# Interface mutations in a minibinder against ribulose-phosphate 3-epimerase

Target, ribulose-phosphate 3-epimerase from Bacteroidales: MMAIVSPSLLAADFLHLEKDIEMINKSGADWLHLDIMDGMFVPNISFGFSVLDAIAKVLDKPMDVHYMTMRPEDYIERTAKLGAKSMNVHIEACGERLPDIIRRIHTAGMKAAVTISPDTPVEAVRPYINDVEMVLVMSVYPGFGGQKFIEATIGRIHALRNMISECGSKALIEVDGGVGASTAPRLVKAGCDALVSGSYIFKADNPIEVIDSLKQLTL

Starting minibinder, 67 residues: SLARARRDARREIRLLKAMRRFSRRPYERAYKNAKDDGDEELAADIHGKYMEYLERTGRRLAELRAI

Co-folded model of the target and the binder:
Amino acid sequence: MMAIVSPSLLAADFLHLEKDIEMINKSGADWLHLDIMDGMFVPNISFGFSVLDAIAKVLDKPMDVHYMTMRPEDYIERTAKLGAKSMNVHIEACGERLPDIIRRIHTAGMKAAVTISPDTPVEAVRPYINDVEMVLVMSVYPGFGGQKFIEATIGRIHALRNMISECGSKALIEVDGGVGASTAPRLVKAGCDALVSGSYIFKADNPIEVIDSLKQLTL
Amino acid sequence: SLARARRDARREIRLLKAMRRFSRRPYERAYKNAKDDGDEELAADIHGKYMEYLERTGRRLAELRAI
């Protein structure tokens, strides 16, 4: 099975967004990864619904929406109205509210996903593994660009793949942070299903070829 | 009512304190990694954003505690 490729909009050229979205539409990309940061969960603010609404008018790919926000449940219905296929929320932001949040995401007609940051134990996912369609394992700390891949991620993917098997779950494993030529093959070999990549794709001489090369990765 | 407002404030205080506590080590590690890489611009950006975050969230905590 080919890897799922979800380019990260954070690395796009915001002065020429339409050109980048046209490239994504023409490419083999499976999804577009949309990172929402609120300055409260993480110190950075990324972009909001005015940008997302514009993108949704022209994008031909499913939206893979990742909330790095203190209260992601405030945006469930708005994300559904956007036409997103999936809504991804951080375990660290949601705490005891997470089971209800997952249920509400599903009721709104979307796939639900949860994210763990590098310092959050993989075991934190176990209570939700049969309730979500995807788990995002961050391979950098959320909130900042320019970080290098965290090597401990490889072991965390192995552990998560084992948990999914043990629990009989169908959840996908997604990885975001430092994904490029040297890391992507190792991530797929470790059991990653979906690759989020930003500058490696958007800053490439031929982004479409880079997307195709990532999709050809197999165990 | 004042009682409801105080309960809501206490809930928000708990969440905000948890977020501030959760954020400290990720920022320390990201900053250290940027410094170790010699990327002084990234290190300064990380530090500045973290200090602004602490100021912003600290002001919100003070507001909530006054309720």

The target site consists mostly of loops, notably Gly39 to Asn44 and Tyr141 to Lys148. Binder helix 1 initially meets target Met70, Phe41 and Tyr141 and forms salt bridges with Asp119 and Lys148. Helix 2 lies against target Met40, Pro43 and Phe144. All structures and binding effects described here are computed, and none is measured. Each design is built on, and compared with, the best one so far, called the incumbent.

## Leu42Asn

Leu42Asn is predicted to destabilize binding. Binder Leu42, in helix 2, rests against target Gly146, whereas the asparagine design cannot be placed reliably on the target. A polar amide probably substitutes poorly for this nonpolar contact. The starting design remains the incumbent.

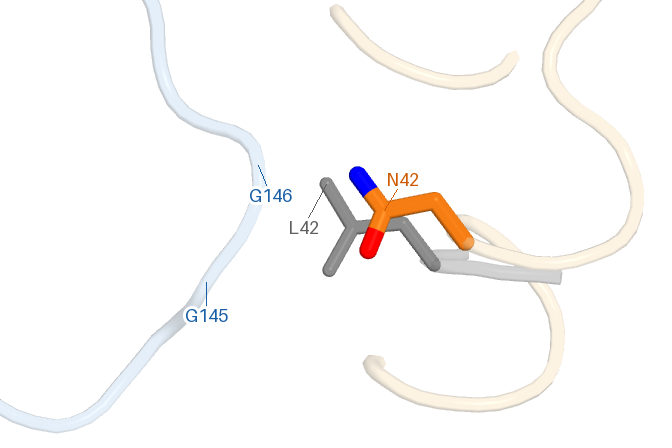
Leu42Asn near target Gly145 and Gly146, with the old side chain in gray, the new one in orange and target residues in blue. In every panel, a dashed line is a polar contact in that particular model; a bond that most other predictions lack is treated as absent in the text.

## Tyr50Arg

Tyr50Arg loosens the modelled grip on the target. Binder Tyr50, in helix 2, has no persistent target contact, and the arginine design has no dependable pose, so contacts do not explain the loss. Tyrosine stays.

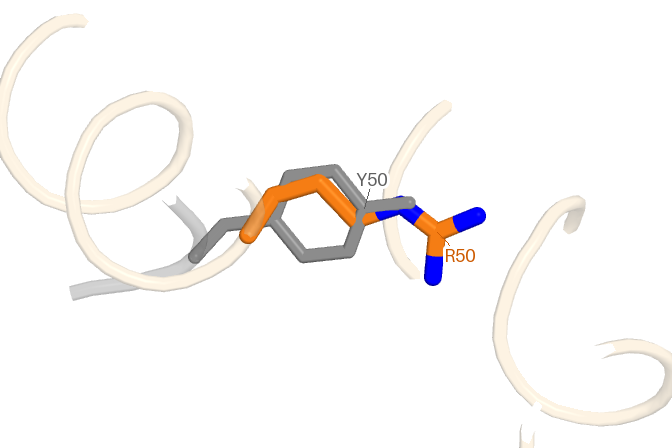
Tyr50Arg, with no target residue close enough to be drawn.

## Leu42Val

Leu42Val leaves predicted affinity about level. Valine touches target Gly146 as leucine does, suggesting that a smaller side chain suffices here if, unlike asparagine, it is nonpolar. The incumbent keeps Leu42.

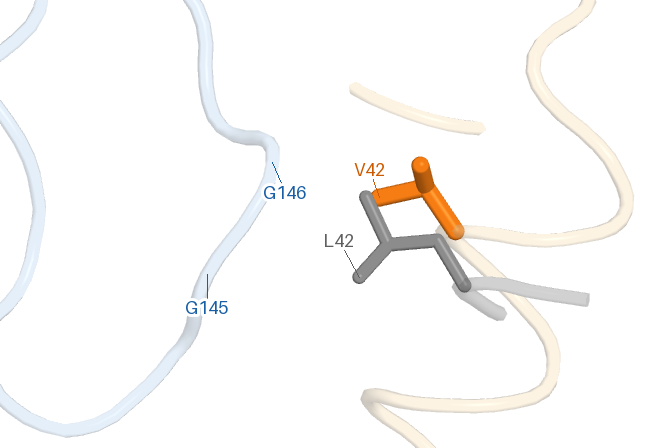
Leu42Val beside target Gly145 and Gly146.

## Tyr53Asn

Tyr53Asn is expected to leave the binder far less able to bind. Binder Tyr53, in helix 2, lies against target Met40 and Pro43 and hydrogen-bonds to the Met40 backbone. With asparagine, no convincing pose emerges. The short amide probably can neither cover this surface nor reach the backbone, and it is discarded.

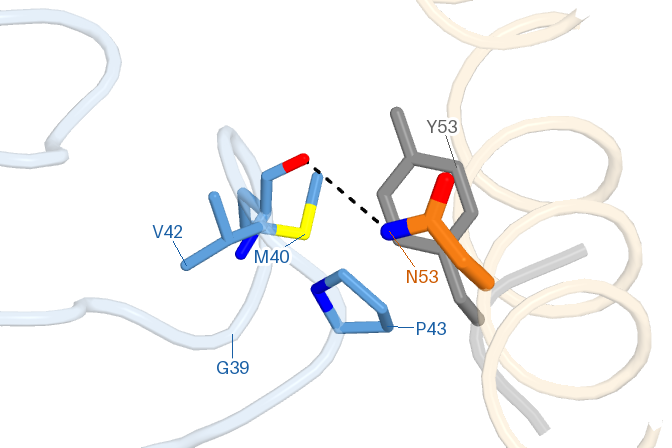
Tyr53Asn with target Gly39, Met40, Val42 and Pro43.

## Asp45Ile

The computed outcome of Asp45Ile is a large loss of binding. Binder Asp45, in helix 2, makes no consistent target contact, yet the isoleucine design lacks a well-defined pose. The contacts offer no explanation, and aspartate is retained.

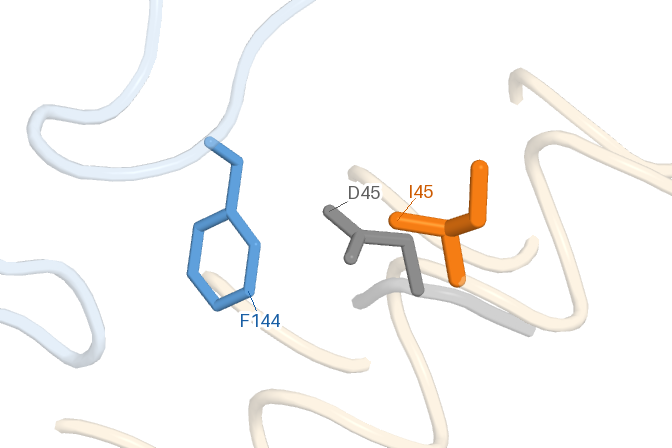
Asp45Ile near target Phe144.

## Asp45Trp

The Asp45Trp design is predicted to bind much less avidly than the incumbent. It too cannot be positioned with confidence and is dropped. Two differently shaped hydrophobic replacements fare alike, which suggests that the charge or polarity of binder Asp45 matters even without a steady partner.

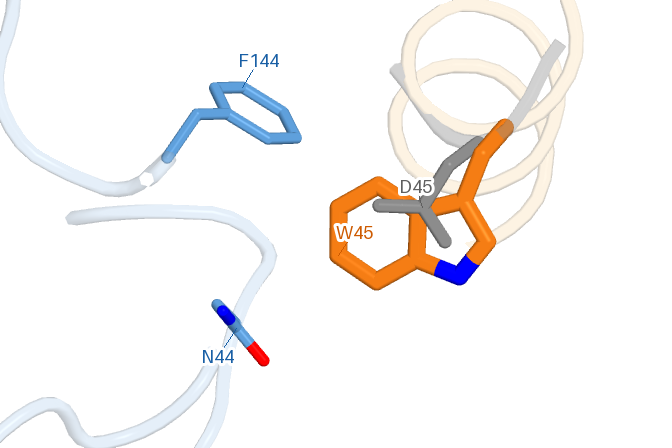
Asp45Trp laid onto the earlier design's pose, with target Asn44 and Phe144.

## Tyr53Trp

Tyr53Trp is predicted to stabilize binding. Tryptophan preserves the packing against target Met40 and Pro43 and the hydrogen bond to the Met40 backbone, and its larger ring also reaches target Val42.

The pose shifts as well. Binder Glu12, Asn33 and Tyr50 gain contacts with target Met70, Lys148 and Phe144, respectively, while binder Phe22 leaves target Phe41 and Glu92, and binder Leu42 leaves Gly146. The benefit may therefore reflect both wider loop coverage and repositioning. This design becomes the incumbent.

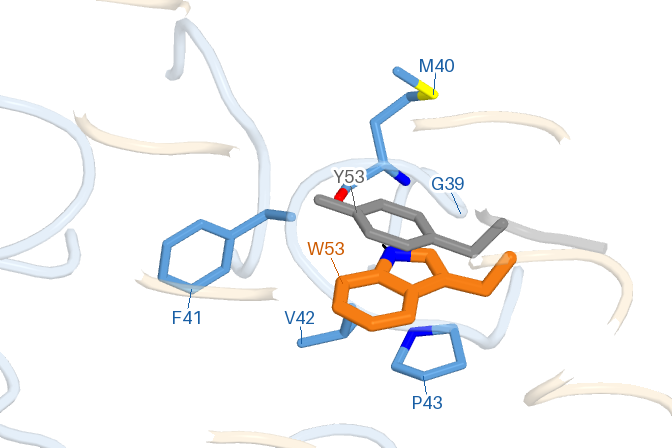
Tyr53Trp against target Gly39 to Pro43.

## Lys49Arg

Lys49Arg greatly loosens the predicted grip. Binder Lys49, in helix 2, leans on target Asn44, and arginine hydrogen-bonds to it instead. Binder Ile46 replaces Tyr50 against target Phe144, while binder Glu12 and Asn33 lose target Met70 and Lys148. The new bond apparently cannot offset the packing lost elsewhere, and lysine stays.

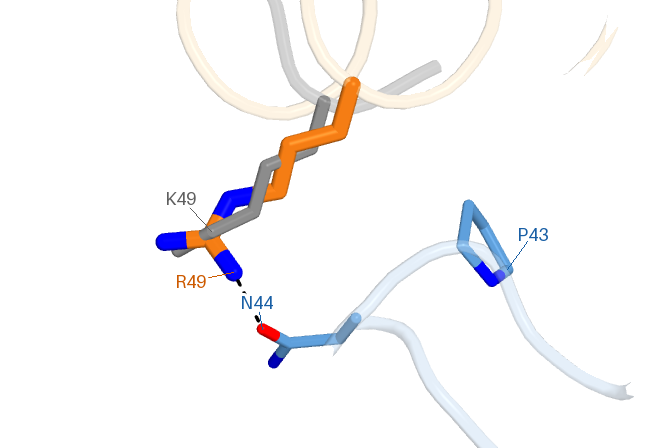
Lys49Arg beside target Pro43 and Asn44.

## Asn33Phe

Asn33Phe brings a loss of predicted affinity. At this helix 1 position, both side chains contact target Lys148, but with phenylalanine, binder Trp53 no longer reaches target Val42. The bulky ring gains no new partner and may disturb the fit elsewhere. The incumbent is unchanged.

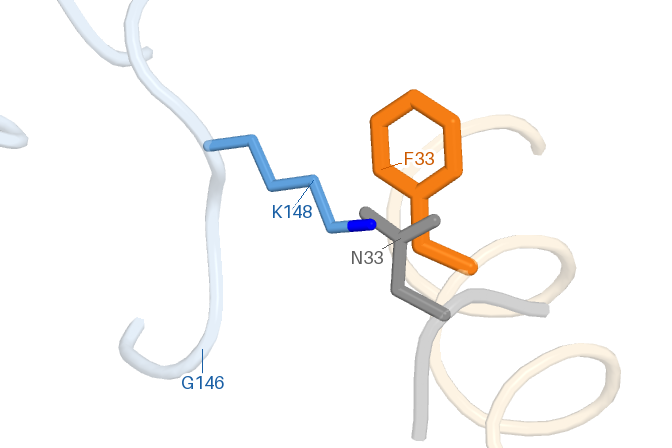
Asn33Phe with target Gly146 and Lys148.

## Trp53Leu

Trp53Leu is expected to leave the binder much less capable of binding. Binder Trp53 covers target Met40, Val42 and Pro43, whereas the leucine design yields no trustworthy pose. Leucine has neither a broad ring nor a side-chain donor for the Met40 backbone, so hydrophobicity alone appears insufficient. Tryptophan is kept.

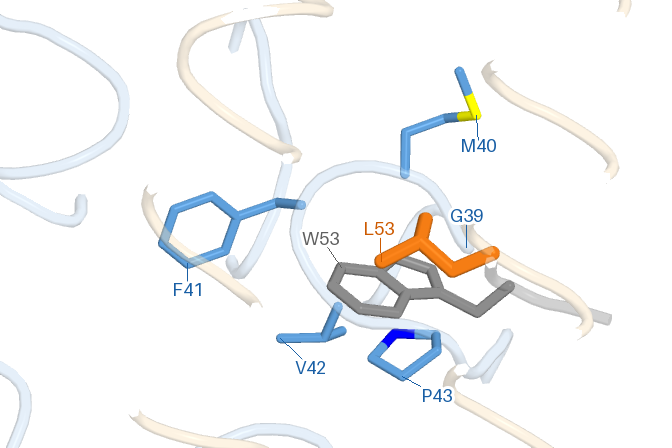
Trp53Leu facing target Gly39 to Pro43.

## Glu41Lys and Trp53Tyr

The modelled outcome of Glu41Lys with Trp53Tyr is a loss of binding. Binder position 41, in helix 2, has no steady target contact with either charge. Tyr53 keeps the backbone hydrogen bond and touches target Gly39 in place of Val42, and binder Ile46 takes over from Tyr50 at target Phe144. The loss agrees with the earlier preference for tryptophan in this background, although the effect of Lys41 is not isolated. Neither mutation is adopted.

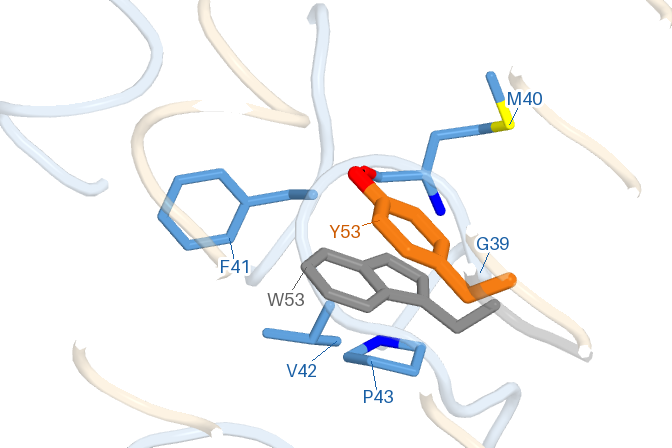
Trp53Tyr with target Gly39 to Pro43.

## Pro26Asn

The Pro26Asn design is predicted to bind more avidly than the incumbent. Both side chains at this helix 1 position lie against target Tyr141, but the pose moves. Binder Leu15, Met19 and Phe22 gain contacts with target Arg71, Ala93 and Phe41, respectively, while binder Tyr27, Asn33 and Lys49 lose target Phe144, Lys148 and Asn44. Proline lacks the backbone NH used in helical hydrogen bonding, so replacing it may let helix 1 seat more favorably. The new incumbent carries Asn26 and Trp53.

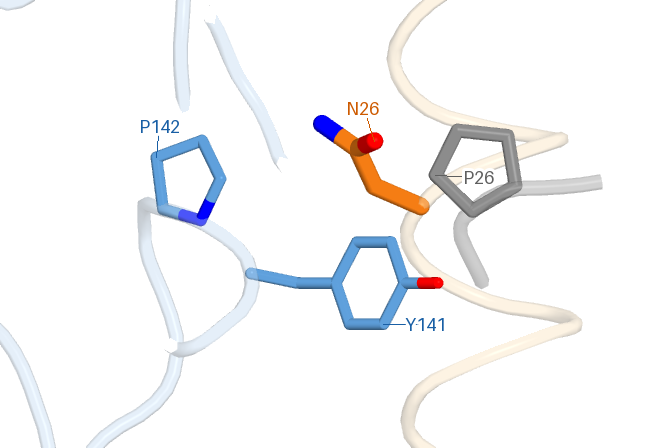
Pro26Asn near target Tyr141 and Pro142, with the old binder laid onto the new pose.

## Asn33Ser

Asn33Ser is computed to destabilize binding. Binder Asn33 now only grazes target Tyr141, and serine holds no lasting contact. Binder Ala30 moves from target Tyr141 to Phe144, binder Asp37 gains a salt bridge with target Lys148, and binder Leu15 loses target Arg71. These mixed changes give no clear cause. Asn33 stays, having outperformed both a larger and a smaller residue.

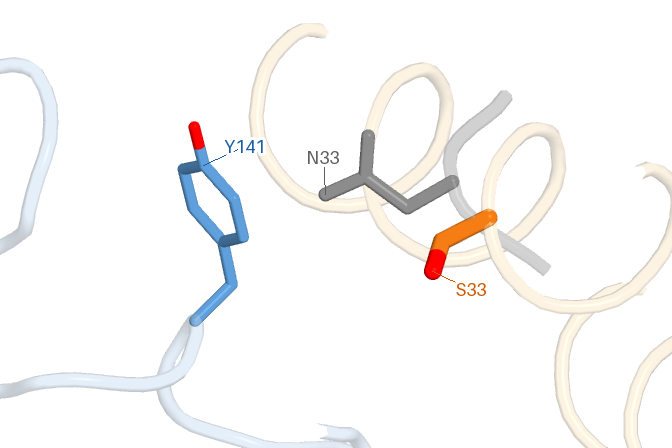
Asn33Ser near target Tyr141.

## Met19Ala and Trp53Tyr

Together, Met19Ala and Trp53Tyr tighten the predicted grip. In helix 1, binder Met19 touches target Phe41, Met70 and Ala93, whereas alanine retains only Phe41. Compared with tryptophan, binder Tyr53 gives up a hydrogen bond to the target Gly39 backbone, keeps the one to Met40, and adds packing against Gly39 and Val42.

Elsewhere, binder Leu16 gains target Met40, binder Phe22 gains Pro142, and binder Ser23 hydrogen-bonds to the target Phe41 backbone, while binder Leu15 loses Met70. A smaller residue at 19 may let the helix settle closer, but neither mutation can be credited alone. Both pass into the incumbent.

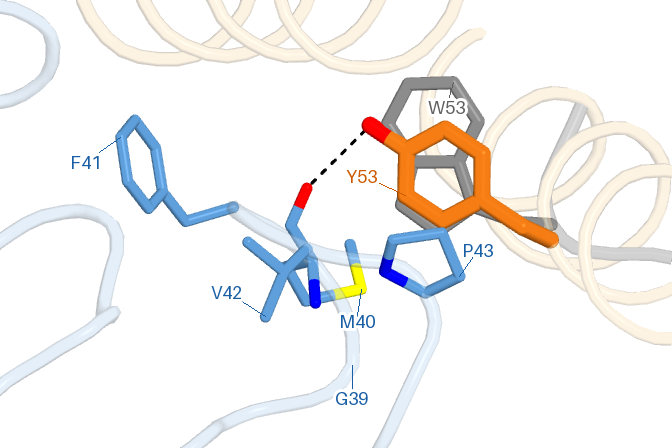
Trp53Tyr alongside target Gly39 to Pro43.

## Phe22Ile

Phe22Ile causes a large drop in predicted affinity. Binder Phe22, in helix 1, sits among target Phe41, Glu92, Ser117 and Pro142, and isoleucine reaches only Glu92. Binder Arg25 gains contact with target Asp119, but binder Ser23 loses its hydrogen bond and Tyr50 leaves target Phe144. The shorter, branched side chain probably cannot fill the space occupied by the ring. Phenylalanine is retained.

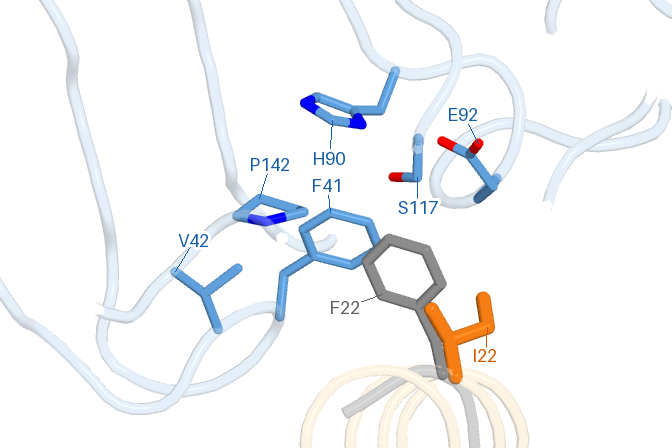
Phe22Ile among target Phe41, Val42, His90, Glu92, Ser117 and Pro142.

## The resulting design

Best design overall: SLARARRDARREIRLLKAARRFSRRNYERAYKNAKDDGDEELAADIHGKYMEYLERTGRRLAELRAI

This design differs from the start by Met19Ala and Pro26Asn, with position 53 back at tyrosine. It is predicted to bind far better than the starting design, and its interface is modelled with confidence.

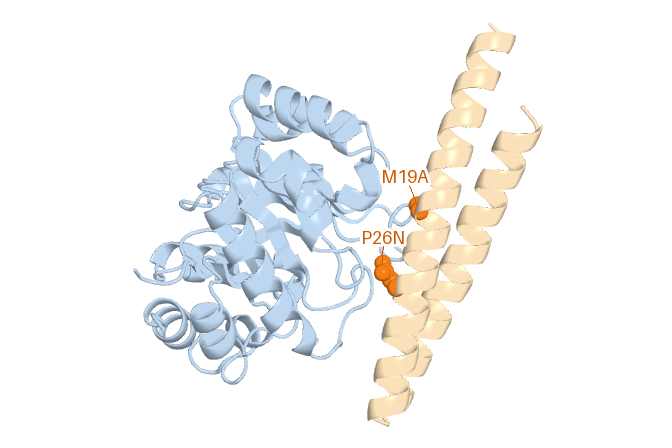
The final complex, with the target in pale blue, the binder in pale orange and side chains that differ from the start as orange spheres.

## What the target wants from a binder

The predictions favor two aromatic anchors. Binder Phe22 fits between target Phe41, Glu92, Ser117 and Pro142. Binder position 53 needs a ring that covers target Met40 and Pro43 while hydrogen-bonding to the Met40 backbone. Tyrosine and tryptophan both serve, and the choice may depend on the surrounding sequence.

Along helix 1, the models favor asparagine over proline at 26, and alanine at 19 when paired with Tyr53. Binder Tyr27, Ile46 and Tyr50 gather around target Phe144, and leucine or valine at 42 suits target Gly146. Polar support, not tested by mutation, comes from binder Ser23 and Arg56 bonding to the target backbone and from binder Arg29 pairing with target Asp119.

The predictions disfavor the nonaromatic replacements tried at 22 and 53, asparagine at 42, hydrophobic residues at 45, arginine at 49 or 50, and phenylalanine or serine at 33. As binder Asp45 suggests, a position without a steady target contact is not necessarily free to change.